The target is cytochrome c6.

Target sequence: ADIENGERIFTANCAACHAGGNNVIMPEKTLKKDALEANGMNAVSAITYQVTNGKNAMPAFGGRLSDSDIEDVANYVLSQSEQGWD

Starting minibinder sequence: SDYERGRQDRLRFLKQMRKILRQLLKHPKYKKFMKKSPKAAKAVKKFIKSIKEKDKKIKKYPNLTSDESLDLIAKYQMDEIDAHAVLVEIKAQ

Predicted structure:
Amino acid sequence: ADIENGERIFTANCAACHAGGNNVIMPEKTLKKDALEANGMNAVSAITYQVTNGKNAMPAFGGRLSDSDIEDVANYVLSQSEQGWD
Amino acid sequence: SDYERGRQDRLRFLKQMRKILRQLLKHPKYKKFMKKSPKAAKAVKKFIKSIKEKDKKIKKYPNLTSDESLDLIAKYQMDEIDAHAVLVEIKAQ
């Protein structure tokens, strides 16, 4: 996976809500390690599924972003969660 | 279902939409970039319209559940995402 491309995708498409691993809409459902683990989202496959299909207020990016872009952003998110979003 | 939670979710979303709009309109390269890119101008125009509609809907629908509120937010979220992408492009100029 291309982490640099994942960061580019995140900045352009996700950071409106998720900057710094936060969640503007549902403040408790962050992208931080503890929240990902608590919600069963601490795997690339789980993140790609949600990015592709959406959930609640999060829109679906399938058809808008390529599968490769979605995989890259999912890996970026997981990597950042392990580093504490620094 | 939680009507107060739904109201707070909608208010947080509207606050975020307004923040992005302020950042766009105050950027020194905003006007030049809107002339340069018809696609960007269209995205921002649609975003402004969405903000106006969302503000009216908060006043009209005070009693939406949390799930109903999130569904409403999802309908406008892509407009916000598109507008934020324009802001990212402007900053890269």

All structures and changes in binding described here are computed predictions, not measurements.

If the binder is given R12F+I73F+H84L, it will likely bind the target far worse. In the starting design, R12 on helix 1 hydrogen bonds to the backbone of target V24 and I25. On helix 4, I73 rests against target I25 and A57, and H84 against target A15 and A16. The mutant cannot be placed reliably on the target, so its contacts are unknown. Phenylalanine cannot make arginine's hydrogen bonds, but any of the swaps could contribute. The start remains the working design.

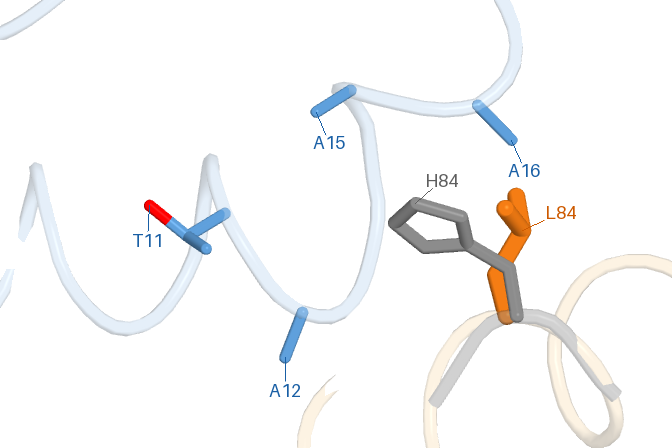
H84L is laid onto the earlier design's pose, with the old side chain gray, the new one orange and target T11, A12, A15 and A16 blue. Only one of the repeated predictions is pictured each time, with dashes for its possible hydrogen bonds; the text follows the consensus of the predictions, so the two can differ.

L70R+I73K+D82E seems to diminish predicted affinity severely. Binder L70 and I73 together cover target I25, M26, N56 and A57, while D82, further along helix 4, forms a salt bridge with target R64. No dependable bound structure emerges for the mutant. Placing positive charges on a largely nonpolar patch is a plausible cause, though the longer acid at position 82 may also matter.

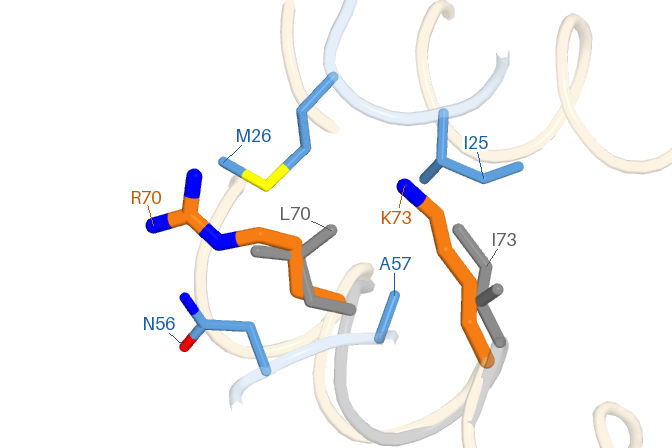
L70R+I73K is overlaid on the earlier design's pose beside target I25, M26, N56 and A57.

Against the working design, R12L likely loses on binding. Besides bonding to the target backbone, binder R12 lies against target P27. Leucine could supply nonpolar contact but has no side-chain hydrogen bond donor, which suggests that the polar end of arginine is useful here. The mutant's placement is too uncertain to confirm this, and R12 stays.

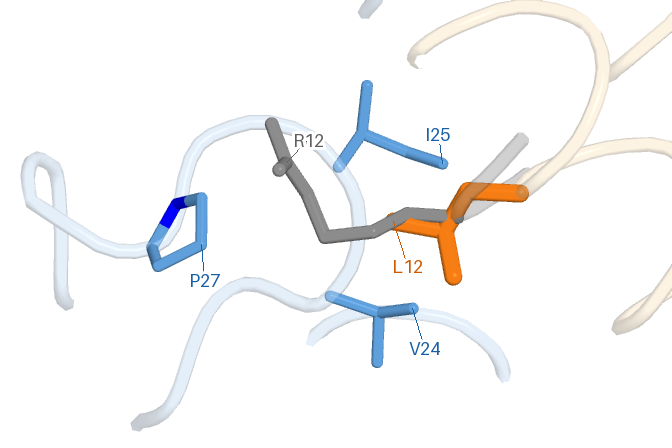
R12L is shown with target V24, I25 and P27.

The D9Y mutant's affinity for the target is estimated to be much higher than that of the working design. On helix 1, D9 only grazes target I25, whereas tyrosine lies against both I25 and M26. An aromatic ring probably suits this hydrophobic loop better than a short, charged side chain. The gain comes even though binder R5 loses its salt bridge to target E28 and binder R12 loses its hydrogen bond to target V24. D9Y enters the working design.

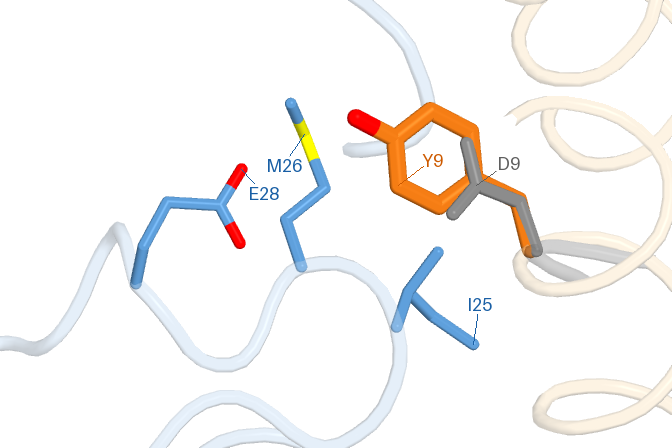
D9Y is shown with target I25, M26 and E28.

Introducing E80M into the binder lowers its predicted affinity for the target. E80 on helix 4 only brushes target A16, and methionine does little more, reaching A16 and C17 lightly. Elsewhere, binder Q77 gains a hydrogen bond to the backbone of target A57, while binder L70 loses contact with target M26. These mixed shifts do not clearly explain the decline, and the swap is set aside.

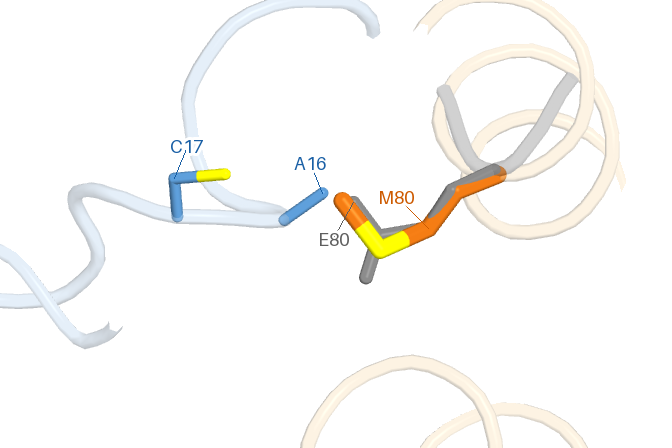
E80M appears beside target A16 and C17.

The modelled affinity conferred by F13Y+I20Y+H84M trails that of the working design by a wide margin. On helix 1, Y13 meets target I25 just as phenylalanine does, and Y20 turns a faint touch on target A16 into close contact and a backbone hydrogen bond. On helix 4, M84 keeps target A16 but gives up A15, and binder I81 parts from target N13. The losses along helix 4 may outweigh the new bond, but this mutant cannot separate the swaps.

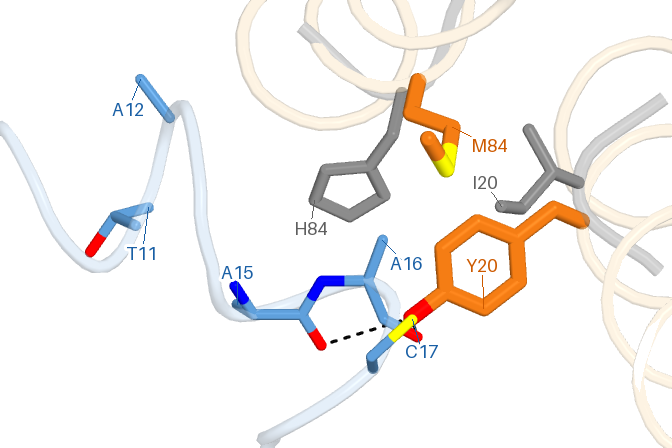
H84M and I20Y appear with target T11, A12, A15, A16 and C17.

If the binder is given Q23E+A43K+M78Q, it is expected to bind the target worse. Position 23 on helix 1 and position 43 on helix 3 have no consistent contact with the target before or after. M78 on helix 4 sits against target P59, F61 and R64, and glutamine retains only R64. A polar amide is probably a poor partner for the proline and phenylalanine rings, although indirect effects of the new charges cannot be excluded.

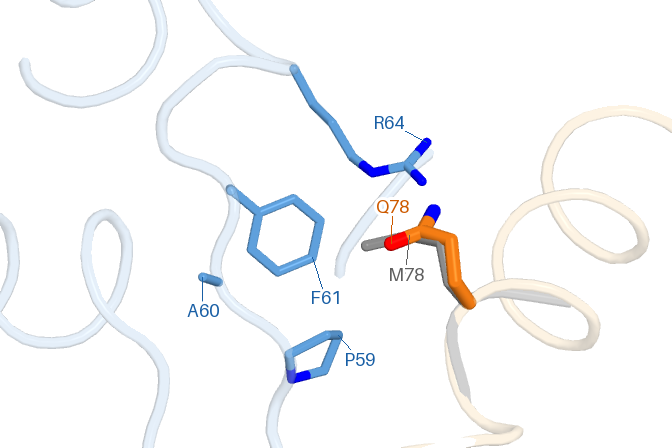
M78Q is drawn with target P59, A60, F61 and R64.

H84M alone seems to diminish computed affinity sharply. Histidine touches both A15 and A16 on the target helix, while methionine holds only A16, and a new contact between binder E80 and target A16 does not compensate. This swap could therefore account for much of the decline with F13Y+I20Y+H84M. A flexible chain may fit this spot less well than a flat ring.

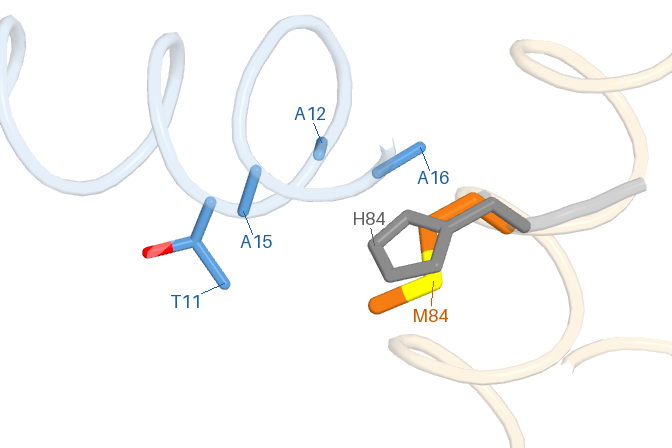
H84M is drawn with target T11, A12, A15 and A16.

Against the working design, H84T is predicted to lose heavily on binding. Threonine also keeps target A16 and loses A15, although binder R12 gains contact with target I25. Since a small polar residue and a long nonpolar one fare alike, the shape of histidine and its reach to A15 appear to matter more than polarity alone. H84 stays.

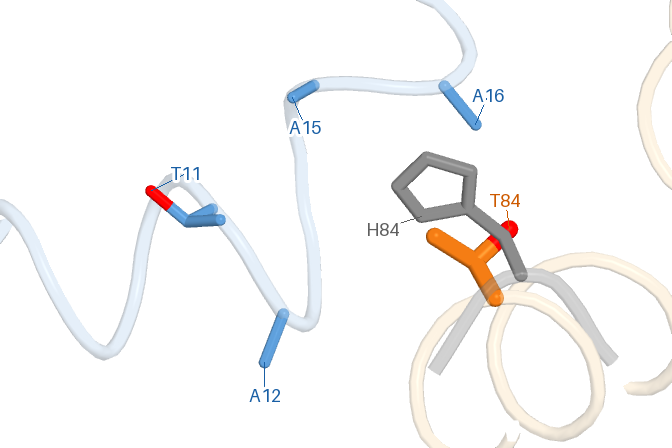
H84T is shown beside target T11, A12, A15 and A16.

The M78F mutant's affinity is estimated to be higher than that of the working design. Phenylalanine keeps methionine's contacts with target P59, F61 and R64 and adds A60, so the broad ring probably covers this loop more fully. Binder Q77 also gains a hydrogen bond to the backbone of target A57, while binder I81 loses touch with target P59. The working design now carries D9Y+M78F.

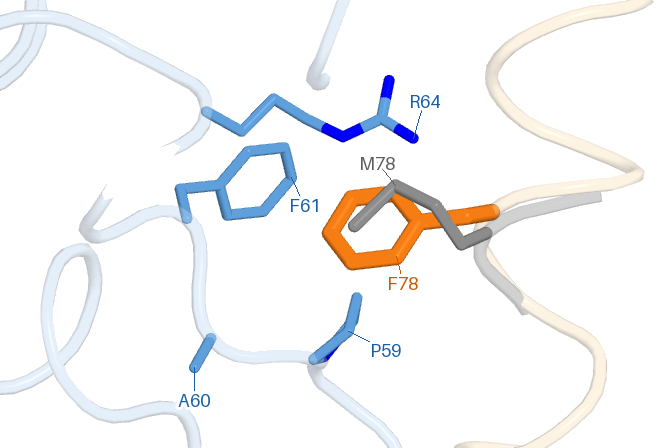
M78F is shown against target P59, A60, F61 and R64.

Introducing F78M+E80M+A85I into the binder keeps its predicted affinity about level. Returning to M78 gives up target A60 and F61, and M80 only skims target A16 and C17. At position 85 on helix 4, isoleucine settles against target A12, which alanine hardly reaches. Binder I81 regains target P59, and binder H84 gains a hydrogen bond to the backbone of target A12. Gains and losses may cancel, and the working design is unchanged.

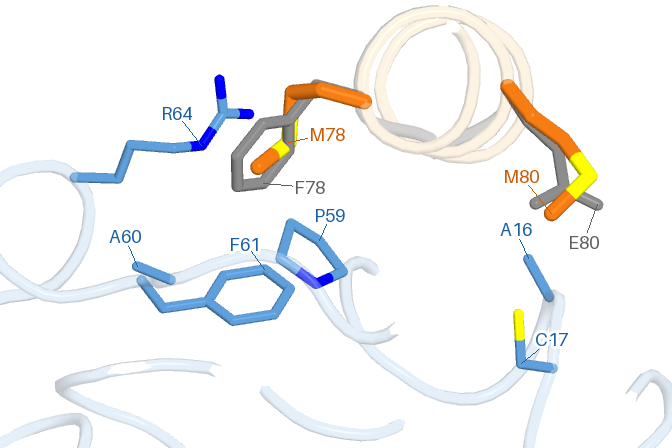
F78M and E80M appear with target A16, C17, P59, A60, F61 and R64.

The computed affinity conferred by I81M falls far below that of the working design. Both side chains reach from helix 4 to target N13 and F61, and the only contact lost is between binder F78 and target A60. That hardly explains so large a drop. The branched, less flexible isoleucine may simply fit this space better, and it is retained.

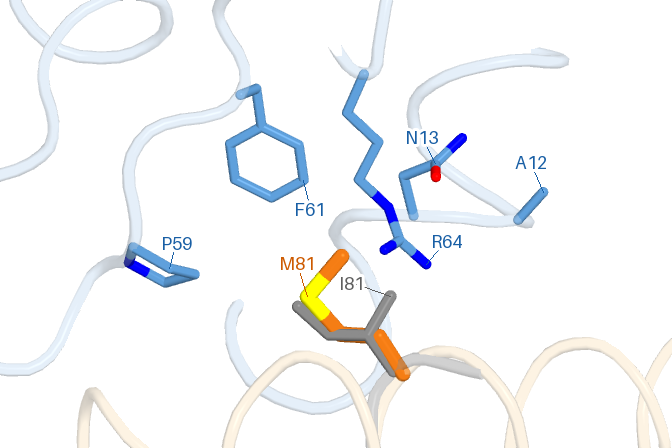
I81M is drawn among target A12, N13, P59, F61 and R64.

If the binder is given A85I alone, it will likely bind the target about as well as before. Isoleucine again meets target A12, with the same hydrogen bond from binder H84 to that residue's backbone. Binder R12 and I81 pick up target V24 and P59 respectively, while binder Q77 loses its bond to target A57. Added contacts do not guarantee a predicted gain, and the mutant is not carried forward.

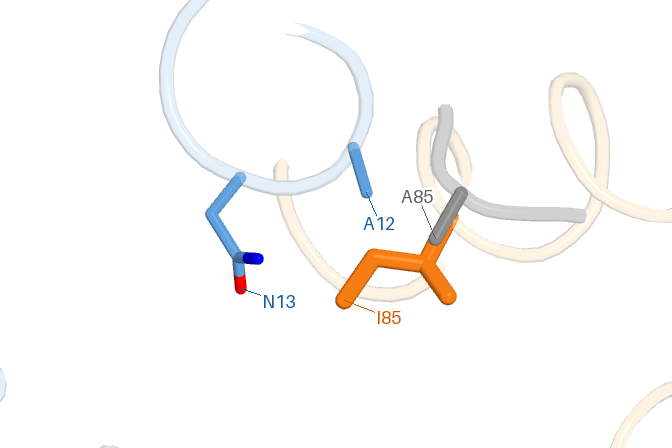
A85I is shown next to target A12 and N13.

F47L+Q77T+F78M seems to diminish modelled affinity greatly. In the working design, Q77 on helix 4 bonds to the backbone of target A57 and leans on P59, and binder F78 covers the adjoining stretch of loop. F47 on helix 3 makes no lasting target contact, so changing it might act through the binder's own fold. The mutant has no trustworthy placement on the target, leaving the cause unresolved, and the swaps are dropped.

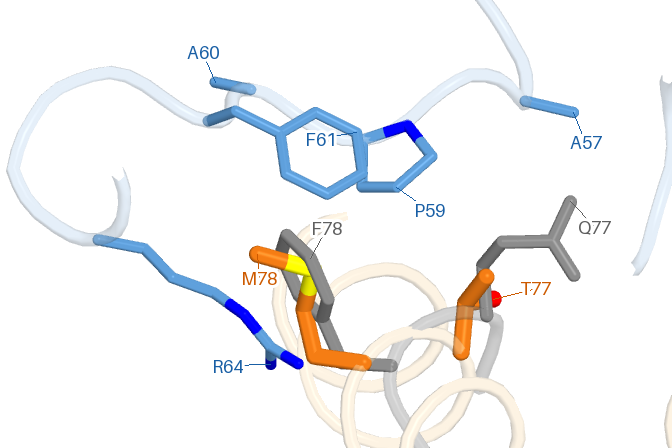
F78M and Q77T appear with target A57, P59, A60, F61 and R64.

Against the working design, Q77V+E80M+A85I likely wins on binding. Valine gives up the hydrogen bond to target A57 but stays against P59, where a compact nonpolar side chain may suit the proline ring. M80 lightly touches target A16 and C17, I85 rests on target A12, and binder Y9 gains a hydrogen bond to target E28. On earlier designs, E80M alone is unfavorable and A85I alone neutral, which points to Q77V or to the combination. All three swaps join the working design.

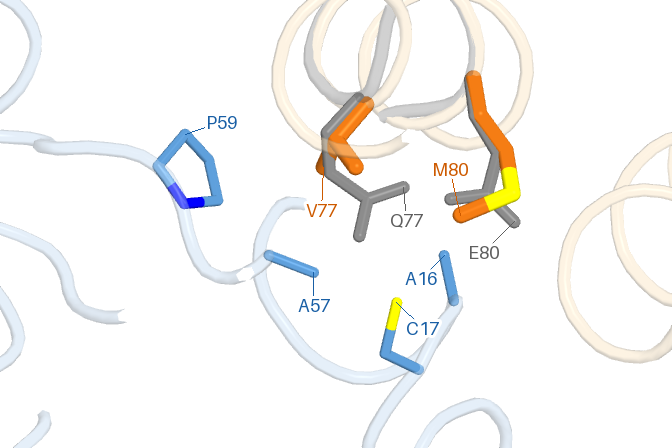
Q77V and E80M are drawn with target A16, C17, A57 and P59.

The F78M mutant's affinity is estimated to be close to that of this working design. Methionine holds target P59 and R64 but not A60 or F61. Binder I81 recovers target P59, while binder A74 loses target A57. The advantage of phenylalanine thus appears to depend on the surrounding residues. With nothing clearly gained, F78 stays.

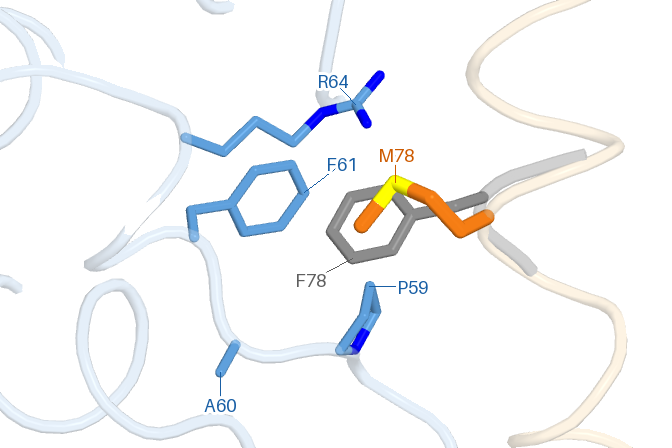
F78M is shown with target P59, A60, F61 and R64.

The best design overall carries D9Y+Q77V+M78F+E80M+A85I. It is predicted to bind far better than the start, and its interface is modelled with confidence.

Final sequence: SDYERGRQYRLRFLKQMRKILRQLLKHPKYKKFMKKSPKAAKAVKKFIKSIKEKDKKIKKYPNLTSDESLDLIAKYVFDMIDAHIVLVEIKAQ

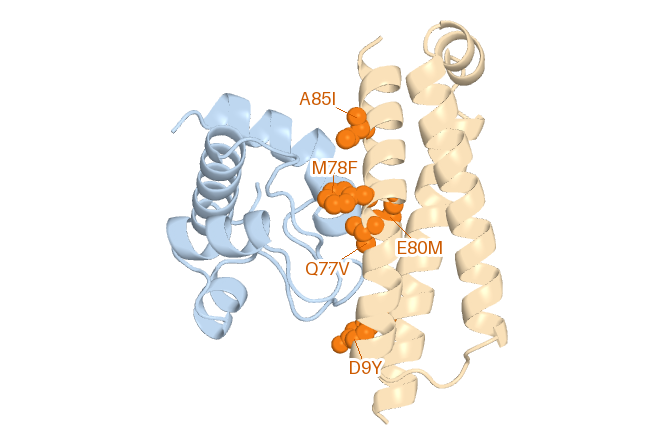
The whole final complex has the target in pale blue and the binder in pale orange, with side chains that differ from the start as orange spheres.

Against this target, the predictions favor a mostly nonpolar face on binder helices 1 and 4, supported by well-placed polar groups. Helix 1 addresses the target loop from V24 to E28. It does best with tyrosine over aspartate at position 9, against target I25 and M26, and with arginine at 12 to bond to the backbone. Binder F13 and Q16 complete that side, while L70, I73 and A74 on helix 4 gather around target A57.

Further along helix 4, the predictions favor phenylalanine at 78 over target P59 to F61, with methionine comparable in some settings, isoleucine at 81 against target N13 and F61, and histidine at 84 against target A15 and A16. Binder V77, M80 and I85 are favored only as a set. Binder D82 pairs with target R64 and binder V88 meets target T11, though neither is tested alone. The clearest things to avoid are methionine at 81, methionine or threonine at 84, and leucine at 12. Positive charges at 70 and 73 and glutamine at 78 also look unfavorable, on the weaker evidence of combined swaps.